Shaping a nanobody against a cupin domain

The binder covered a proline-rich loop and the adjoining strands of its target, an (S)-ureidoglycine aminohydrolase cupin domain-containing protein from Sphingomonadaceae. This surface mixed nonpolar rings with charged and polar side chains. Every structure and binding outcome below came from computation rather than experiment.

Target sequence: MAAIKFMARQAFDALGEGKPVPEPLGVPVSHVRSMSQPSSSAAGTRCGVWECTPGRWRRQITQAEFCHFLEGDCTFEPEDGEPVVINGGDVIYFPENSLGVWDVRETCRKIFILFDESATA

Starting nanobody (VHH) sequence: EVQLVESGGGLVQPGGSLRLSCAASGVTFSDSVMGWFRQAPGKGREFVATHYSSSSSGRTNYADSVKGRFTISRDNAGNSVYLQMNSLRAEDTAVYYCLFVRYLDDNIYDYVTYWGQGTQVTVSS

Predicted structure:
Amino acid sequence: MAAIKFMARQAFDALGEGKPVPEPLGVPVSHVRSMSQPSSSAAGTRCGVWECTPGRWRRQITQAEFCHFLEGDCTFEPEDGEPVVINGGDVIYFPENSLGVWDVRETCRKIFILFDESATA
Amino acid sequence: EVQLVESGGGLVQPGGSLRLSCAASGVTFSDSVMGWFRQAPGKGREFVATHYSSSSSGRTNYADSVKGRFTISRDNAGNSVYLQMNSLRAEDTAVYYCLFVRYLDDNIYDYVTYWGQGTQVTVSS
């Protein structure tokens, strides 16, 4: 069994061209660059790095996410509930089926793992 | 094999109207985004309007510069999108690009974006 290593700072430098977010809410339009790969798990677990430039945009996510923001300044505004202000260094857990709005003020970079909360087989 | 076919561009006077159409082929599903970006000469592409559709719901978003003048709509099958443009102004002159976004099954961080060839809209007296 072998560990999988990401060199997080260098991984961001190697990312390709950004693409606009699917549901922008205004200007500027956030662009996302990311790299992910499946973990050794067969349960659809994925991990990687993600970068998002400033902008407001709607997020739809079905899997749970644990992530660490290496840098950035943003707020996640859930459809129901209180906004979550996020800065570099913060660790965030998003439950399954999160829907809300990202308000990205300074380019965010994070490492993440996506997984299913209800996967117990 | 996804193809987007745009139509409806042209020359129109200020205050006039145009209706843009875009048909997607090679895909059929409800969980997707269709919409419009535009690009004026010497500028980057700018967001105009998007329409998200799922089996149970839909939502639309508009750039502030077009709210109240432009209306995005989507047919019942979700394969075509329309942009009704009213009260056109000189600053609306641009190439309008249709987009189609498909979310990947198990990883909504990844999505595939397809662009049309663009249709010219010119607003001039």

Residues are numbered sequentially along each chain, without an antibody numbering scheme. At the start, the binder's V101, Y103 and Y111, all in CDR3, gathered around target P22, while its Y109 lay among target W50, E65, K110, F112 and L114. Binder Y52 and R59, in CDR2, met target E23 and Q60. Each design was made from, and compared with, the best so far, called the incumbent.

Design 1. The T50->R, Y52->E, V101->M variant was predicted to bind the target far worse. In the incumbent, CDR2 residue T50 had grazed target P22, E23 and P24, Y52 had rested against target E23 and hydrogen-bonded to Q60, and V101 had met P22. The variant could not be placed reliably, so its contacts were unknown. Crowding by arginine or repulsion between glutamate and target E23 was plausible, but no mutation was isolated. All were discarded.

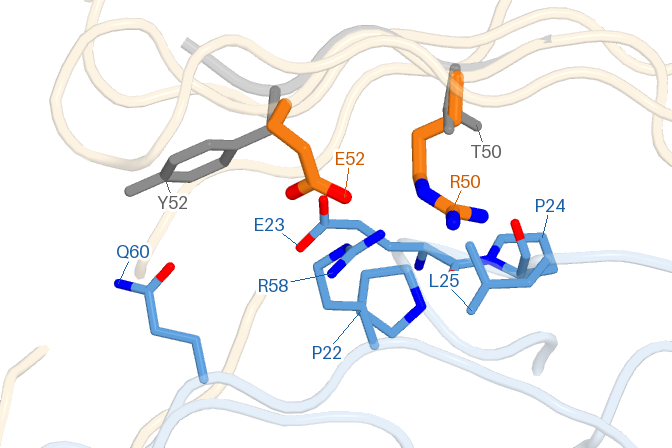
T50->R and Y52->E, laid onto the earlier pose near target P22, E23 and Q60, with old side chains gray, new ones orange and target residues blue. These views use one predicted model apiece and draw its polar contacts as dashes; the text follows the consensus of the predictions, so the two can differ.

Design 2. When Y52->F was introduced alone, predicted binding held steady. Phenylalanine kept the ring against target E23 but lacked the hydroxyl to bond with Q60, suggesting that this hydrogen bond contributed little. The incumbent kept Y52.

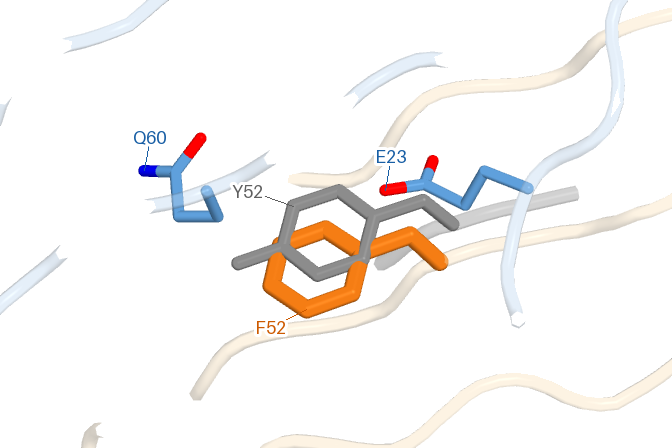
Y52->F beside target E23 and Q60.

Design 3. For Y103->L, the model indicated improved binding. Both side chains lay against target P22, whose nonpolar ring suits a hydrocarbon partner. Elsewhere, binder N61 gained a hydrogen bond to target E23, while binder I108 and Y109 lost contact with target I61. With its own partner unchanged, leucine may have helped by letting the interface settle differently. This design became the incumbent.

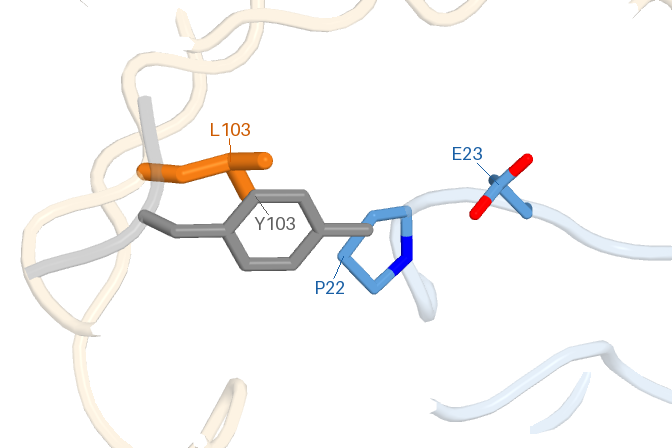
Y103->L near target P22 and E23.

Design 4. Together, V101->I, I108->Y and V112->D were predicted to favor complex formation. Of these CDR3 positions, 101 stayed against target P22, and 112, previously without a lasting contact, only brushed target K19. Position 108 changed most: tyrosine kept isoleucine's contacts with target P22 and Q60, reached R58, hydrogen-bonded to E23 and paired its backbone with that of Q60. A ring with a polar tip seemed suited to this mixed patch, although the gain could not be assigned to one mutation. All three entered the incumbent.

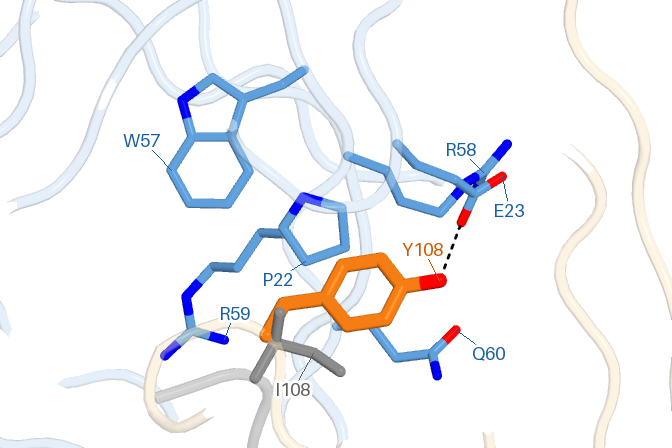
I108->Y among target P22, E23, R58 and Q60.

Design 5. After L103->F, the binder was expected to bind about as before. Phenylalanine took over leucine's contact with target P22, suggesting that either nonpolar shape would serve. Binder D106 and N107 gained backbone hydrogen bonds, while the bonds from Y52 and D106 to target Q60 disappeared. The incumbent kept L103.

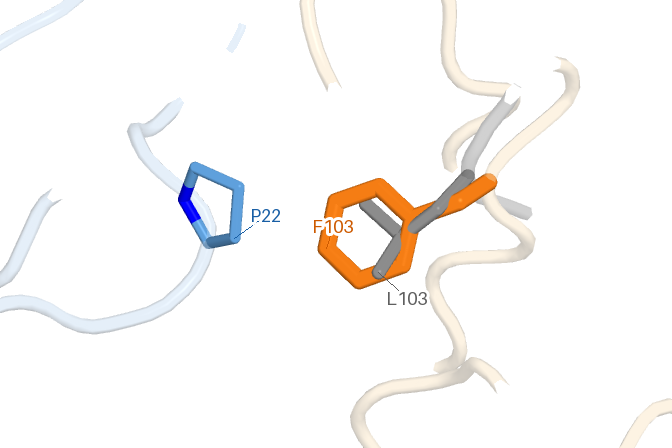
L103->F beside target P22.

Design 6. In the presence of Y108->W, modelled binding appeared essentially unaffected. Tryptophan still covered target P22, E23 and Q60. It gave up the R58 contact and tyrosine's hydrogen bonds, but its backbone bonded to target R59. The patch apparently accepted another large ring, and the incumbent stood.

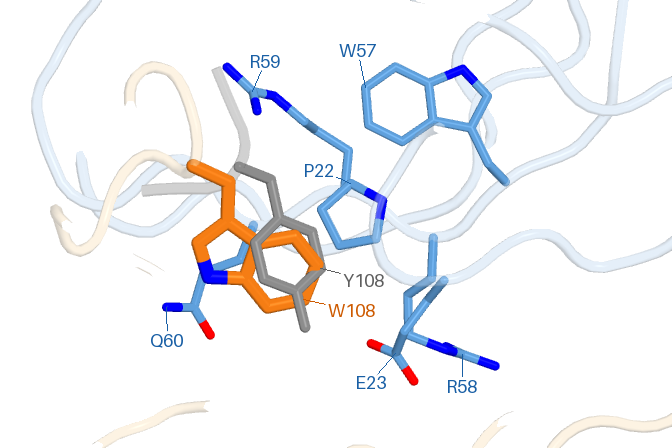
Y108->W near target P22, E23, R59 and Q60.

Design 7. The Y108->F, Y109->F, T113->I variant was predicted to bind worse. F108 retained contact with target P22 and Q60 but lost the hydrogen bonds. Y109 had been lodged among target W50, W57, I61 and E65, bonding to W102 and K110; F109 lacked those bonds and shifted toward target S34, S36, R46 and F112, still touching W50. At the end of CDR3, I113 met target K19 and P20 as threonine had. The missing hydroxyls were plausible causes, though neither was tested alone. The design was set aside.

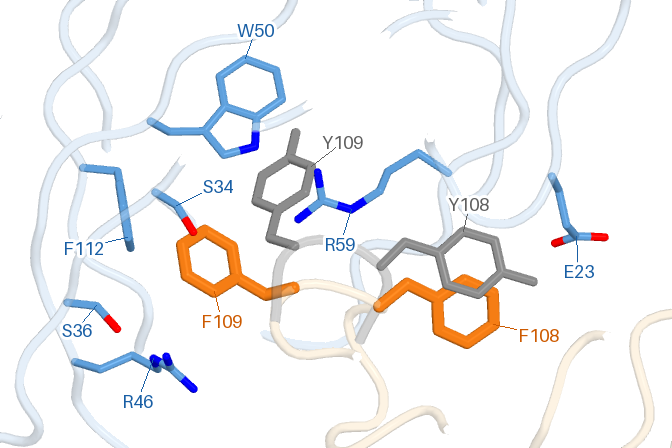
Y109->F and Y108->F with target E23, S34, R46, W50 and F112.

Design 8. With L103->E introduced, predicted binding became far looser. Glutamate made no lasting contact where leucine had covered target P22, and binder Y108 lost its hydrogen bond to target E23. A carboxylate is costly to strip of water and gains little from a proline ring, which probably explained why this position preferred a nonpolar residue. L103 remained.

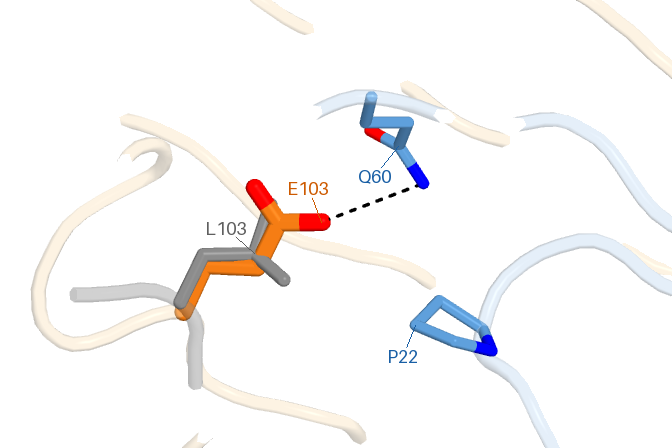
L103->E near target P22 and Q60.

Design 9. For V33->R, D106->Q and Y111->I, the model indicated severely impaired binding. V33, in CDR1, had touched target P22, and D106, in CDR3, had hydrogen-bonded to target Q60. Y111 had lain along target K19 and P22, with hydrogen bonds to K19 and the P20 backbone. No trustworthy arrangement emerged for the variant. A bulky charge beside the proline or the loss of the tyrosine ring could have been responsible, but the effects were inseparable. None was kept.

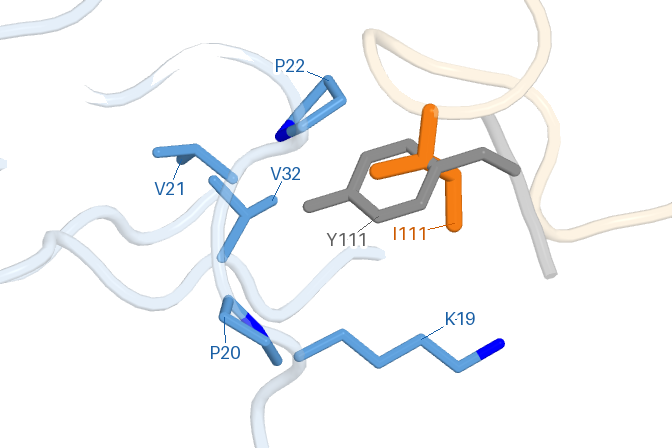
Y111->I beside target K19, P20 and P22.

Design 10. On its own, Y111->R was predicted to disfavor complex formation strongly. Arginine hydrogen-bonded to the backbone of target K19 and P20 and still touched P22, but no longer lay against K19. Hydrogen bonding was apparently insufficient: a flat ring probably fitted this loop better than a flexible, positive side chain next to a lysine. The incumbent kept Y111.

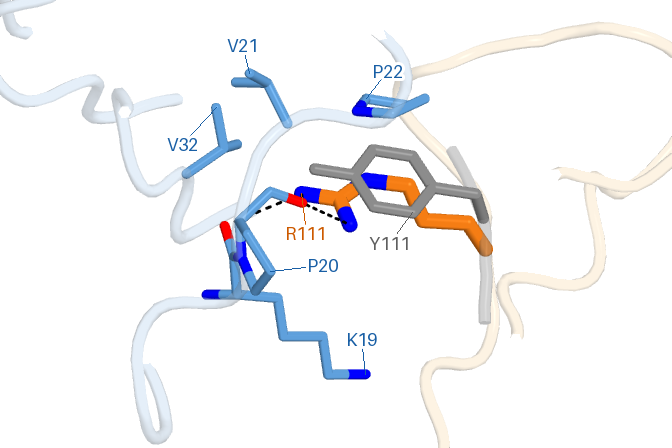
Y111->R beside target K19, P20 and P22.

Design 11. After Y108->N, Y109->S and D110->N, the binder was expected to bind far more loosely. CDR3 rearranged: N108 moved toward the site Y109 had held, touching target W50 and bonding to target R59, E65 and K110, while S109 met only target S34. Binder D110 had formed a salt bridge with target R46, which neutral N110 did not replace. The new polar contacts seemingly could not offset the combined loss of the rings and the charge pair. The incumbent stood.

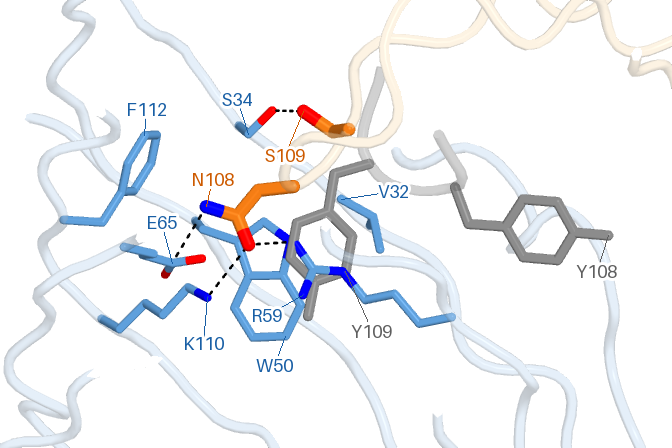
Y108->N and Y109->S, with the old binder laid onto the new pose, near target S34, W50, E65 and K110.

Design 12. In the presence of Y108->G, modelled binding appeared diminished. Tyrosine's spread across target P22, E23, R58 and Q60 shrank to a glancing contact with target R59. Binder Y52, R59 and D106 also lost their hydrogen bonds to target Q60. The side chain at 108 probably both filled space and steadied its surroundings, whereas glycine added flexibility. Y108 stayed.

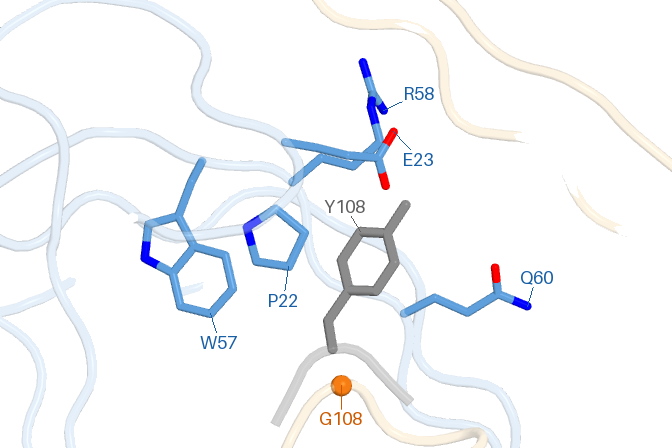
Y108->G near target P22, E23, R58 and Q60.

Design 13. The L103->F, Y108->L, T113->I variant was predicted to bind about as well as the incumbent. F103 met target P22, and I113 met target K19 and P20, like their predecessors. L108 left P22, E23 and R58 but rested against target Q60 and T62, with a backbone bond to target R59. In this combination, at least, position 108 did not need an aromatic ring. The mutations were not adopted.

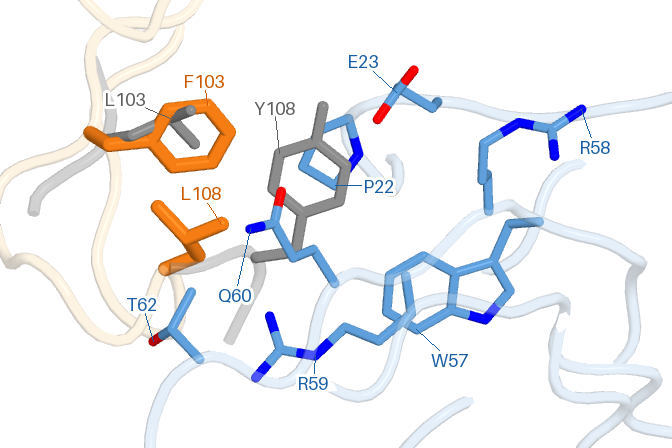
Y108->L and L103->F near target P22, R59, Q60 and T62.

Design 14. When D31->T, L103->F and T113->V were introduced, predicted binding became tighter. Position 31, in CDR1, had no lasting target contact before or after. F103 stayed on target P22, and V113 on target K19 and P20, where a methyl in place of a hydroxyl may have suited the proline and the lysine's hydrocarbon stem. Binder F47 gained contact with target L25, and binder N61 bonded to target R58. L103->F had been neutral alone, which pointed to the other mutations or the combination, but the contacts did not settle the cause. This design became the incumbent.

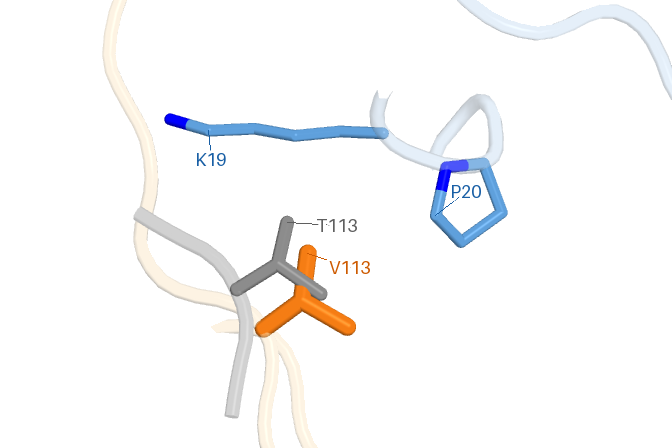
T113->V beside target K19 and P20.

Design 15. For S30->G, Y52->F and S56->R, the model indicated little change in binding. Positions 30, in CDR1, and 56, in CDR2, stayed clear of lasting contact. F52 remained against target E23 but no longer touched Q60, again suggesting that the hydroxyl was dispensable. The incumbent was retained.

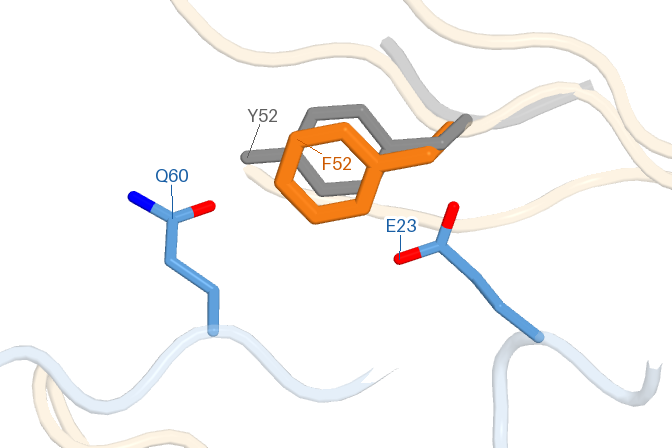
Y52->F with target E23 and Q60.

Design 14 was the best overall, carrying D31->T, V101->I, Y103->F, I108->Y, V112->D and T113->V relative to the start. It was predicted to bind far better than the starting nanobody, and its interface was modelled with confidence.

Final sequence: EVQLVESGGGLVQPGGSLRLSCAASGVTFSTSVMGWFRQAPGKGREFVATHYSSSSSGRTNYADSVKGRFTISRDNAGNSVYLQMNSLRAEDTAVYYCLFIRFLDDNYYDYDVYWGQGTQVTVSS

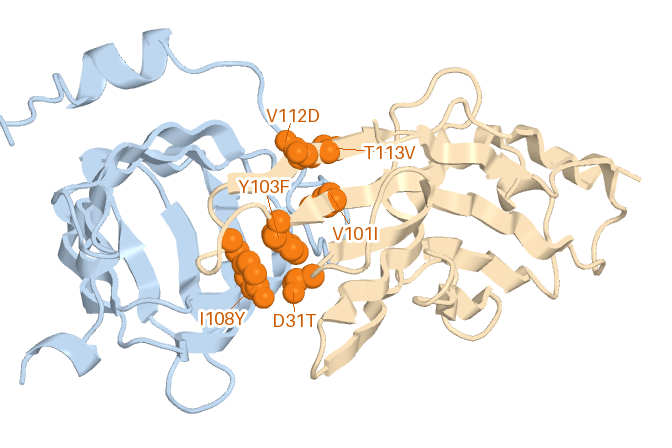
The final complex, with the target pale blue, the binder pale orange and side chains that differ from the start shown as orange spheres.

The predictions favored a nonpolar cover for the target's proline-rich loop: binder V33, I101 and leucine or phenylalanine at 103 around target P22, with Y111 and V113 along target K19 and P20. Near target Q60, binder position 108 favored a substantial side chain, whether tyrosine, tryptophan or, in one combination, leucine. Binder position 52 accepted either tyrosine or phenylalanine against target E23, which binder R59 held in a salt bridge. Binder Y109, touching target W50 and hydrogen-bonding to E65 and K110, seemed worth preserving, although it was only changed alongside other residues. The clearest things to avoid in the binder were glutamate at 103, arginine at 111 and glycine at 108.